Scientist: A histidine on a helix sits amid this site, with acidic residues to either side. The target is an antibiotic biosynthesis monooxygenase from Labrenzia sp. OB1, and the binder is an antibody Fv.

Target: MPSSLFIFAEIKPKPEHFKDAQKAIIGILDQTRAESGCRSFKLFEAPDQDTLYLFEEWQDQDALDQHHAQPYTSAVFKAYEGWLAQPPHILPLHGVK

Starting Fv: VH: QVQLVQSGAELKKPGSSVKVSCKASGYTFTLYYMNWVKQAPGQGLEWIGRISPSKGKTHYNQDFKDKATLTVDKSTNTAYMELSSLRSEDTAVYYCARSEYLKTPDWGQGTLVTVSS VL: DIQMTQSPSTLSASVGDRVTITCKASENIHFFLSWYQQKPGKAPKLLIYGASSLYTGVPSRFSGSGSGTDFTLTISSLQPDDFATYYCGQVKSKPATFGQGTKVEVK

Modelled complex:
Amino acid sequence: MPSSLFIFAEIKPKPEHFKDAQKAIIGILDQTRAESGCRSFKLFEAPDQDTLYLFEEWQDQDALDQHHAQPYTSAVFKAYEGWLAQPPHILPLHGVK
Amino acid sequence: QVQLVQSGAELKKPGSSVKVSCKASGYTFTLYYMNWVKQAPGQGLEWIGRISPSKGKTHYNQDFKDKATLTVDKSTNTAYMELSSLRSEDTAVYYCARSEYLKTPDWGQGTLVTVSS
Amino acid sequence: DIQMTQSPSTLSASVGDRVTITCKASENIHFFLSWYQQKPGKAPKLLIYGASSLYTGVPSRFSGSGSGTDFTLTISSLQPDDFATYYCGQVKSKPATFGQGTKVEVK
């Protein structure tokens, strides 16, 4: 398998905006997965519904940059400015084996 | 451990060119952008451009589009920046820097290019 | 291009002081802001990325906050090793751009 760029994102919305934040990501799942450089894009929620998690796999940094430049992604970032309790925690990861 | 090792200082005459190298180790060279940054004496940081080693795709700061040319050699994990038609205002320290996501954690040691008549 | 304006340009401080440096972007850059430390003759060193994420190995006295256009770097208790020039930088739009720098010097 070719090497991938992996991203783990932890998203903590304000309680009153958890469903708003979740819905915004759900609304871009199909478009994101259709991007030629997207190898995986998965959304999860914590059992207590206080945190959202993204696990992403991209062909390389250029593919991730193209995703961030999409109007639908930019709209999510803008909406999140009002909905998050704190900035997202983003952790780039390397595959092990 | 990521390392970016740049070629040594250059003393050049106006009108000539220079090619600065940046040899990368400790990571998968093709996954990440290599950036180049200018710092003129006593000045701040100015982004020149970046290159995707896997695709050879470049993006230049418009101010450097006719000045700098970025290339890579994937077989040696080395990035290059060529500066053409050197003038005195090109005197600066030039850094290569590796991007990973939205961070630029790894920088070369810098290469001083001095242009004097 | 997105202009990044730092304040102040120079700051005199003593060991133990709380130091605050601000960075303002000319347009919304969301969370795509980093802070760097640079000492004379050396390459910049990443401190914070994504506005508030502390880079590996950076002491916890450094913190970042803000989003959108207004960002802050705080050093909670200045140490001798912290006298340096600090830069903010954005990667939201090309070209990437940096603030003009803030020199933190001995009072």

Colleague: That histidine is His68. Numbering runs sequentially along each chain; H: and L: mark the antibody's heavy and light chains, and unprefixed residues are the target's. Every structure and outcome here is computed, and nothing is measured. Each mutant is compared with the reference, the best design so far.

Scientist: H:Thr28, in CDR-H1, grazes Ser3. What does H:Thr28 to Ile do?

Colleague: The prediction is essentially unchanged, so the reference stays. Isoleucine rests against Ser3, but a small polar neighbor probably offers it little surface to bury.

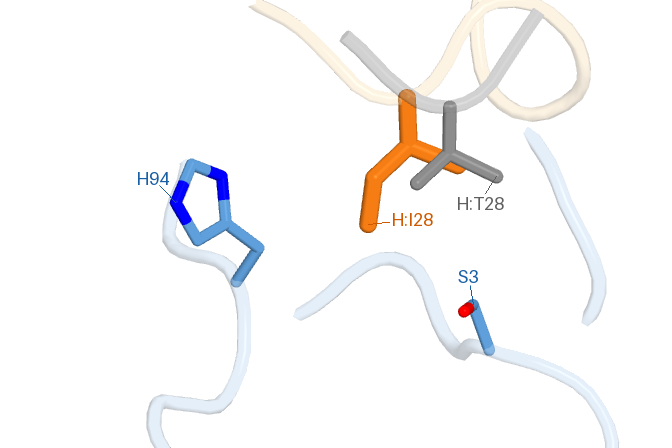
H:Thr28 to Ile near Ser3 and His94, with the old side chain gray, the new one orange and target residues blue. Each close-up shows one of several predicted models, with close polar atoms joined by dashes; the text goes by what most predictions agree on, which may be fewer bonds.

Scientist: What about H:Ser52 to Tyr together with L:Lys92 to Arg? The CDR-H2 serine brushes Asp60, and the CDR-L3 lysine has no lasting contact.

Colleague: The pair is predicted to stabilize the complex and becomes the reference. H:Tyr52 lies against Asp60, while L:Arg92 hydrogen-bonds to Ser74 and the His68 backbone, though CDR-H1 loses some contacts. Arginine's multiple donors may help, but this mutant cannot apportion the credit.

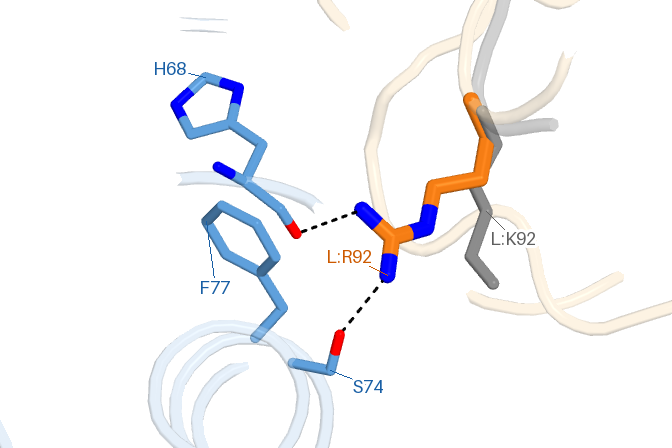
L:Lys92 to Arg beside His68, Ser74 and Phe77.

Scientist: L:Phe31, in CDR-L1, sits against Tyr80, Glu81, Pro87 and Pro88. And L:Phe31 to Ile?

Colleague: A large predicted loss, with no reliable binding mode. A branched side chain probably cannot cover the tyrosine and prolines as a flat ring does.

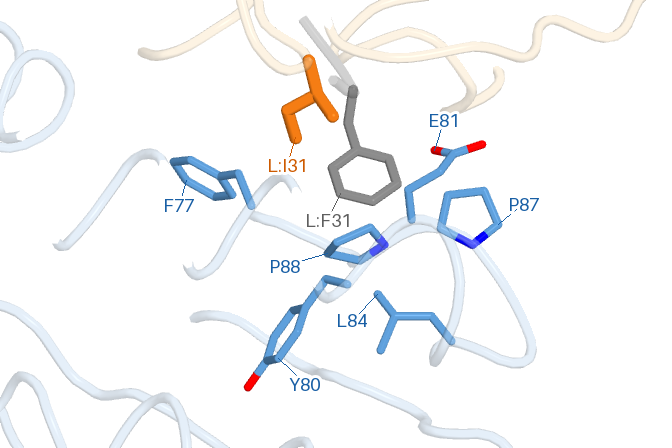
L:Phe31 to Ile among Tyr80, Glu81, Pro87 and Pro88.

Scientist: H:Tyr52 leans on Asp60. How does H:Tyr52 to Phe fare?

Colleague: It comes out far behind in the prediction, and its placement is uncertain. Only the hydroxyl is removed. That group may suit these acidic surroundings, but the reference's contacts don't explain so large an effect.

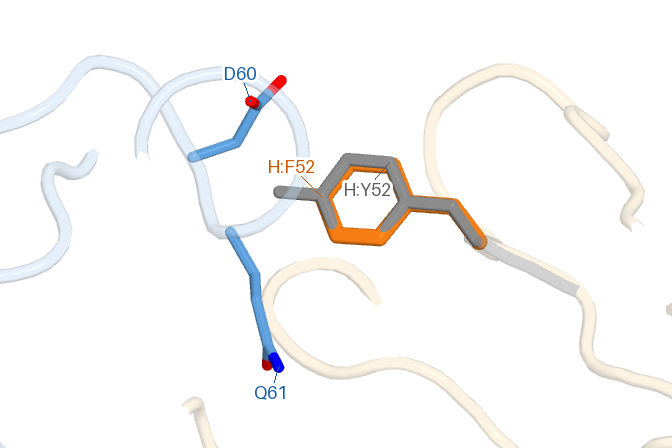
H:Tyr52 to Phe, laid onto the earlier design's pose, near Asp60 and Gln61.

Scientist: L:Asn28, in CDR-L1, hydrogen-bonds to Glu81. What happens with L:Asn28 to Phe?

Colleague: It is predicted to destabilize the complex. The ring meets Lys78 and Glu81, while L:Phe31 shifts from Tyr80 and Glu81 toward Phe77 and Ile90. Packing against charged residues seems a poor trade for the hydrogen bond.

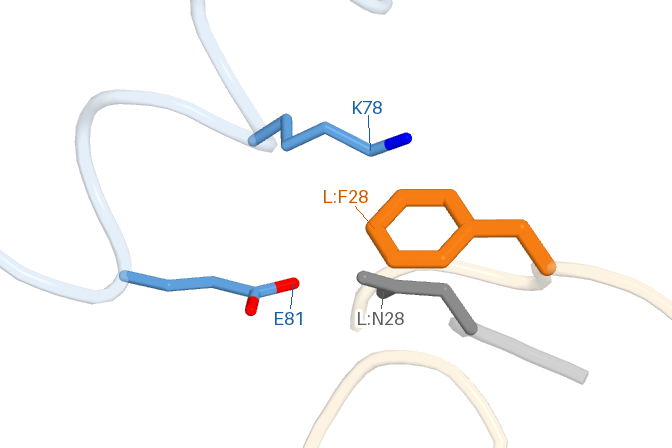
L:Asn28 to Phe beside Lys78 and Glu81.

Scientist: Nearby, L:Phe32 contacts His68 and Phe77. What of L:Phe32 to Tyr?

Colleague: The predicted loss is large, and the antibody finds no convincing position. The added hydroxyl may lack room or a polar partner against those rings.

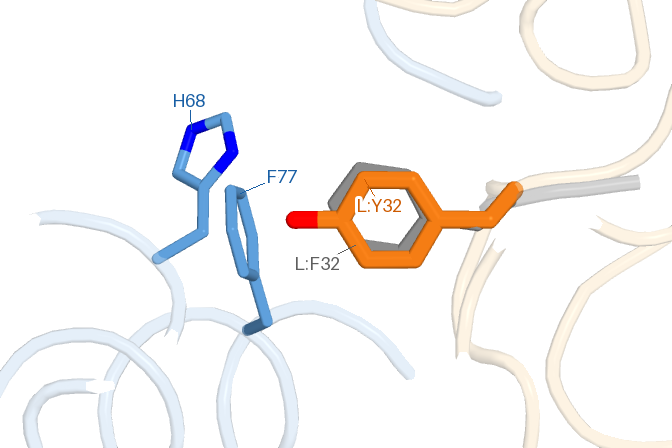
L:Phe32 to Tyr next to His68 and Phe77.

Scientist: H:Tyr101, in CDR-H3, touches Leu64, His68, Ile90 and Pro92. It also hydrogen-bonds to His68 and makes a backbone hydrogen bond with Gln61. And H:Tyr101 to Asn?

Colleague: That is predicted to destabilize the complex greatly, leaving no dependable pose. Asparagine is presumably too small and polar to fill this largely hydrophobic space between helix and strand.

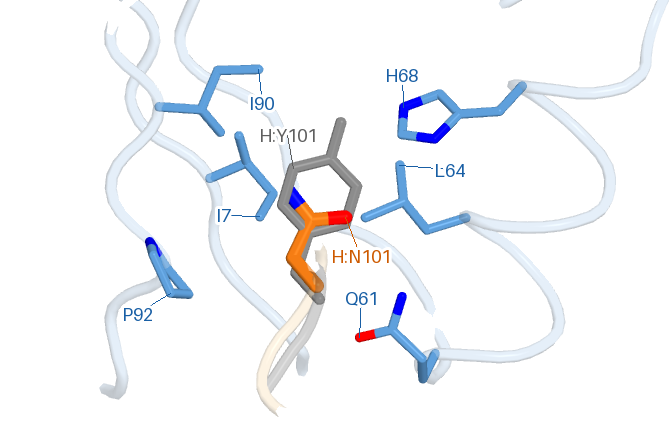
H:Tyr101 to Asn among Ile7, Gln61, Leu64, His68, Ile90 and Pro92.

Scientist: Its neighbor H:Leu102 only skims Ile90. What does H:Leu102 to Asn give?

Colleague: A predicted gain, and it joins the reference. The asparagine makes no persistent target contact, and H:Tyr101 loses its hydrogen bond to His68, so the contacts don't explain it. Perhaps a polar residue suits a position that buries so little against the target.

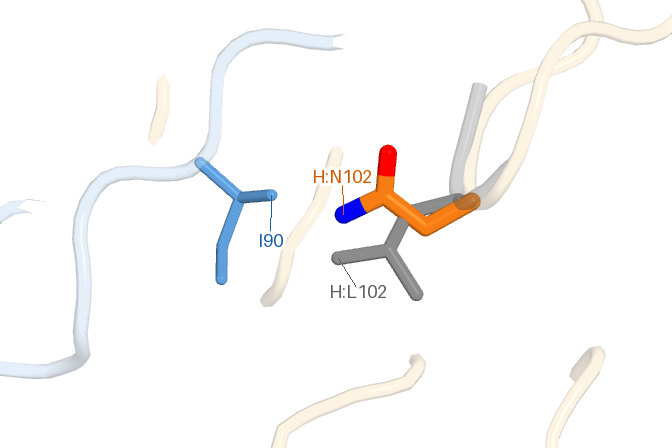
H:Leu102 to Asn near Ile90.

Scientist: Back at L:Asn28, with its hydrogen bond to Glu81, what about L:Asn28 to Tyr?

Colleague: It comes out behind in the prediction. Tyrosine rests on Lys78 without bonding to Glu81. Both aromatic substitutions give up that bond, suggesting a well-placed donor matters more here than bulk.

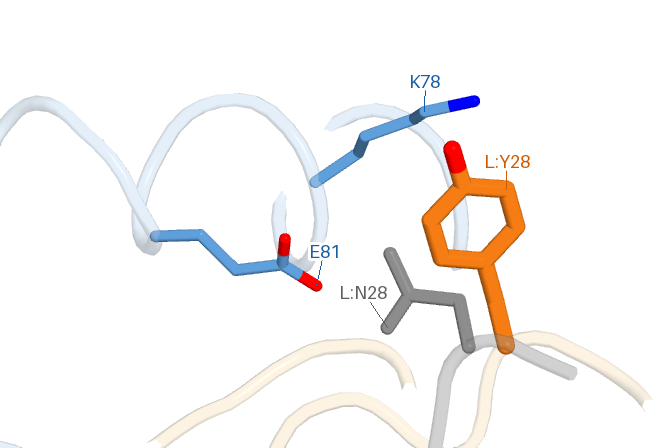
L:Asn28 to Tyr beside Lys78 and Glu81.

Scientist: L:Arg92 bonds to Ser74 and the His68 backbone. How about L:Arg92 to Gln?

Colleague: A predicted loss. Glutamine holds no stable contact, probably being too short. Hydrogen bonds appear from H:Tyr101 to His68 and from H:Asn102 to the Ile90 backbone, but apparently don't compensate. This supports a contribution from the arginine itself.

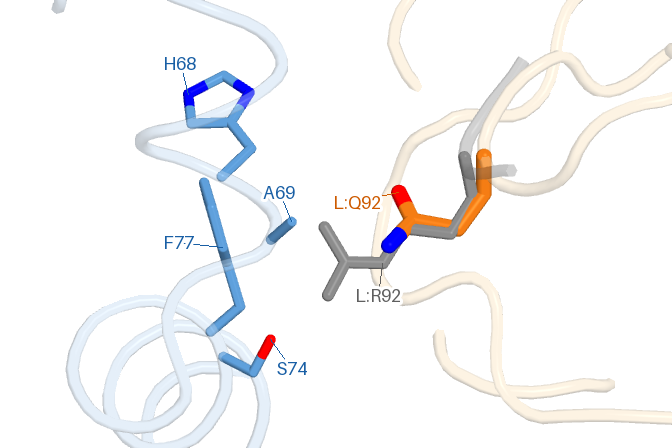
L:Arg92 to Gln near His68, Ala69, Ser74 and Phe77.

Scientist: H:Leu31, in CDR-H1, currently touches Ser3 and His94, and L:Phe31 covers Tyr80, Glu81 and the two prolines. What if H:Leu31 to Tyr accompanies L:Phe31 to Glu?

Colleague: The mutant falls far behind in the prediction, with no trustworthy arrangement. Glutamate would put a negative charge near Glu81 on a mostly nonpolar patch, which is plausibly costly, but the two substitutions cannot be separated.

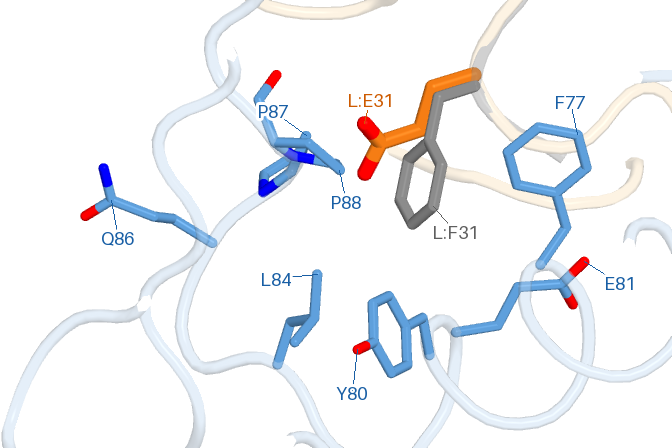
L:Phe31 to Glu, laid onto the earlier design's pose, near Tyr80, Glu81, Pro87 and Pro88.

Scientist: And L:Phe31 to Leu alone, where the ring covers that same patch?

Colleague: It is predicted to destabilize the complex severely, and the docking is unresolved. Leucine and isoleucine are both hydrophobic, so the patch seems to need the ring's size and flatness too.

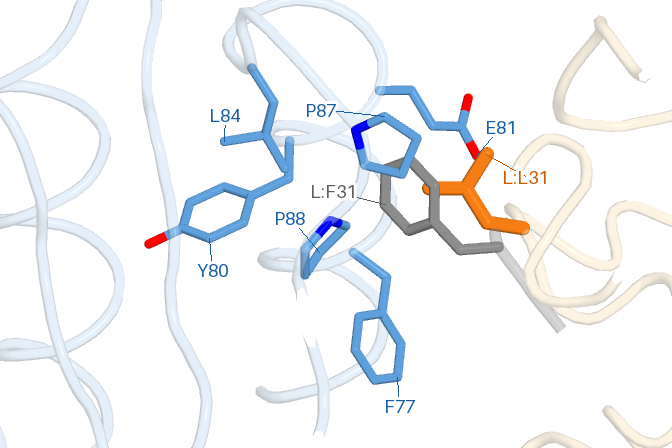
L:Phe31 to Leu among Tyr80, Glu81, Pro87 and Pro88.

Scientist: L:Ser53, in CDR-L2, lightly touches His89. What does L:Ser53 to Pro do?

Colleague: It comes out about level in the prediction and isn't kept. Proline settles against His89, while H:Lys55 loses its salt bridge to Asp60; the two effects may cancel.

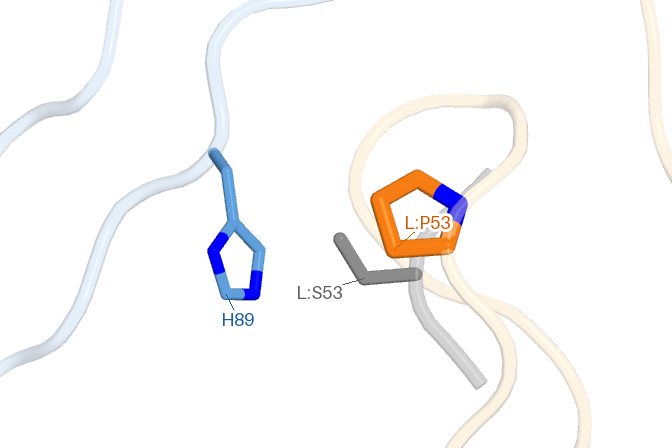
L:Ser53 to Pro beside His89.

Scientist: H:Arg50, in CDR-H2, forms a salt bridge with Asp65, and L:Arg92 bonds to His68 and Ser74. What about H:Arg50 to Tyr plus L:Arg92 to Ser?

Colleague: Together they bring a large predicted loss and no credible pose. Both arginines' polar links are probably forfeited, though the share belonging to H:Arg50 is unknown.

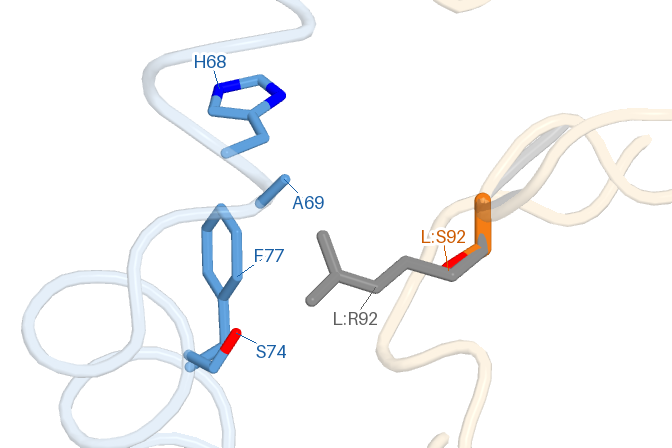
L:Arg92 to Ser, laid onto the earlier design's pose, near His68, Ser74 and Phe77.

Scientist: L:His30 touches Phe77 and Lys78 and hydrogen-bonds to Glu81, while L:Phe32 meets His68 and Phe77. How do L:His30 to Phe and L:Phe32 to Ile fare together?

Colleague: They come out far behind in the prediction, without a well-defined complex. One removes a donor for Glu81 and the other a ring beside Phe77; either or both could be responsible.

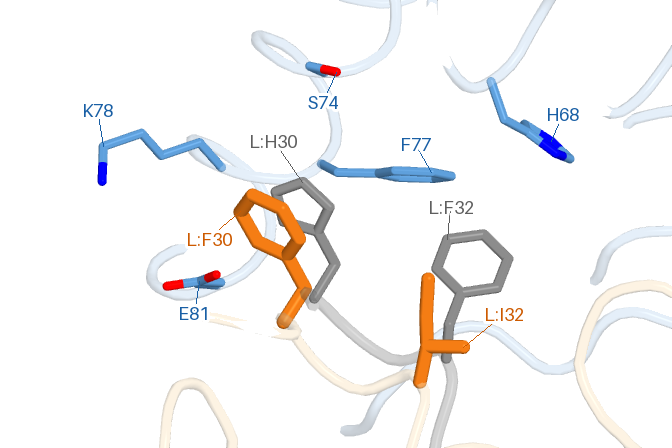
L:His30 to Phe and L:Phe32 to Ile near His68, Phe77, Lys78 and Glu81.

Scientist: H:Tyr33, in CDR-H1, now lies against only Gln61. And H:Tyr33 to Ala?

Colleague: It is predicted to stabilize the complex and is carried forward. Alanine hardly reaches Gln61, but H:Leu31 regains contact with Ser4 and Asp60 and its backbone hydrogen bond with Gln61. H:Tyr52 and H:Lys55 lose Asp60, and H:Tyr101 loses Pro92. The starting design's hydrogen bonds from H:Tyr33 to Asp62 and Asp65 are already gone, so removing the ring may simply let the loop settle closer.

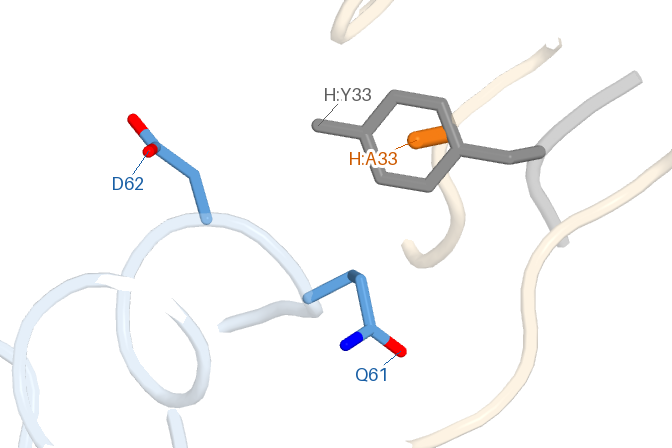
H:Tyr33 to Ala near Gln61 and Asp62.

Scientist: So H:Leu31 contacts Ser3, Ser4 and Asp60, and its backbone bonds to Gln61. What about H:Leu31 to Gly?

Colleague: A large predicted loss. Glycine just grazes Gln61, and H:Tyr52 stops packing against Asp65, although H:Tyr101 recovers Pro92. Leucine's side chain probably both covers the target and steadies the backbone for that bond.

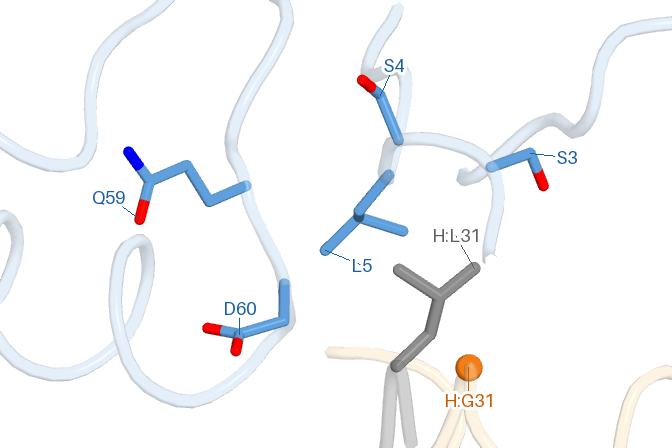
H:Leu31 to Gly near Ser3, Ser4 and Asp60.

Scientist: H:Lys103, in CDR-H3, makes glancing contact with Pro92. What does H:Lys103 to Arg do?

Colleague: It comes out ahead in the prediction and becomes the reference. H:Arg103 and H:Tyr101 both rest on Pro92, and L:Ala51 reaches Pro87, though H:Tyr52 loses its packing against Asp65. The charge is unchanged, so arginine's broader, flat end likely fits the proline better.

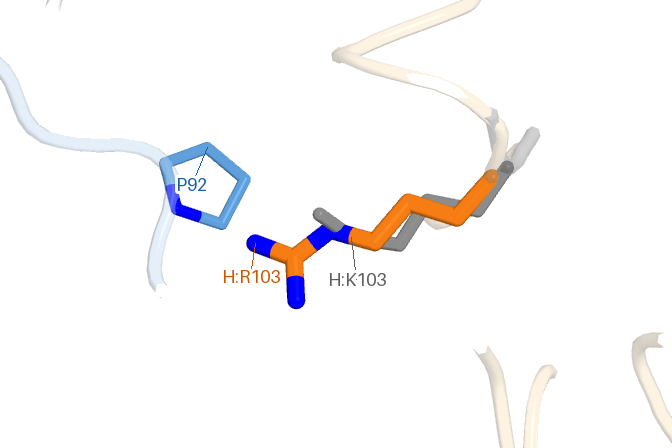
H:Lys103 to Arg beside Pro92.

Scientist: Which design is best overall?

Colleague: That one, a large predicted gain over the start, with a confidently modelled interface. It carries H:Tyr33 to Ala, H:Ser52 to Tyr, H:Leu102 to Asn, H:Lys103 to Arg and L:Lys92 to Arg.

Final Fv: VH: QVQLVQSGAELKKPGSSVKVSCKASGYTFTLYAMNWVKQAPGQGLEWIGRIYPSKGKTHYNQDFKDKATLTVDKSTNTAYMELSSLRSEDTAVYYCARSEYNRTPDWGQGTLVTVSS VL: DIQMTQSPSTLSASVGDRVTITCKASENIHFFLSWYQQKPGKAPKLLIYGASSLYTGVPSRFSGSGSGTDFTLTISSLQPDDFATYYCGQVRSKPATFGQGTKVEVK

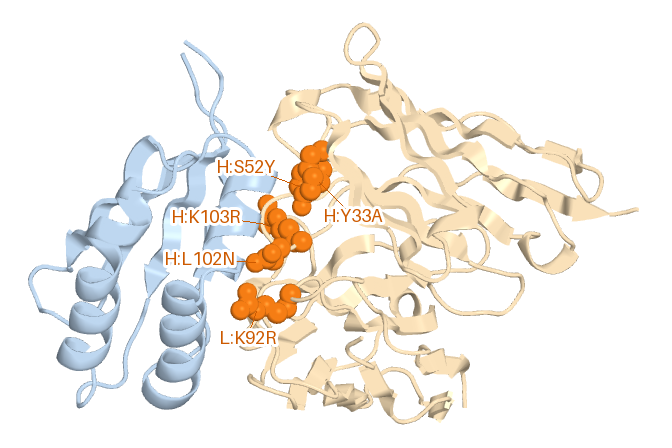
The whole final complex, with the target pale blue, the binder pale orange and side chains that differ from the start as orange spheres.

Scientist: What does this target want from a binder?

Colleague: The predictions favor aromatic anchors: H:Tyr101 among Ile7, Leu64, His68, Ile90 and Pro92, L:Phe31 over Tyr80, Pro87 and Pro88, and L:Phe32 against His68 and Phe77. They also favor H:Leu31 near Ser3 and Ser4, arginine at L:92 for hydrogen bonds and at H:103 for packing, a small residue at H:33 and a polar one at H:102.

The acidic residues meet donors and positive charges. In the final model, H:Tyr52 hydrogen-bonds to Asp65, which may explain why its hydroxyl matters, and L:Asn28 and L:His30 bond to Glu81. H:Arg50 and H:Lys57 pair with Asp65 and Asp62, though neither is tested alone.

The predictions argue against shrinking H:Tyr101, H:Leu31 or L:Arg92, replacing L:Phe31 with an aliphatic residue, and putting a ring at L:28. Even a hydroxyl depends on its place: keep it on H:Tyr52, and avoid adding one to L:Phe32.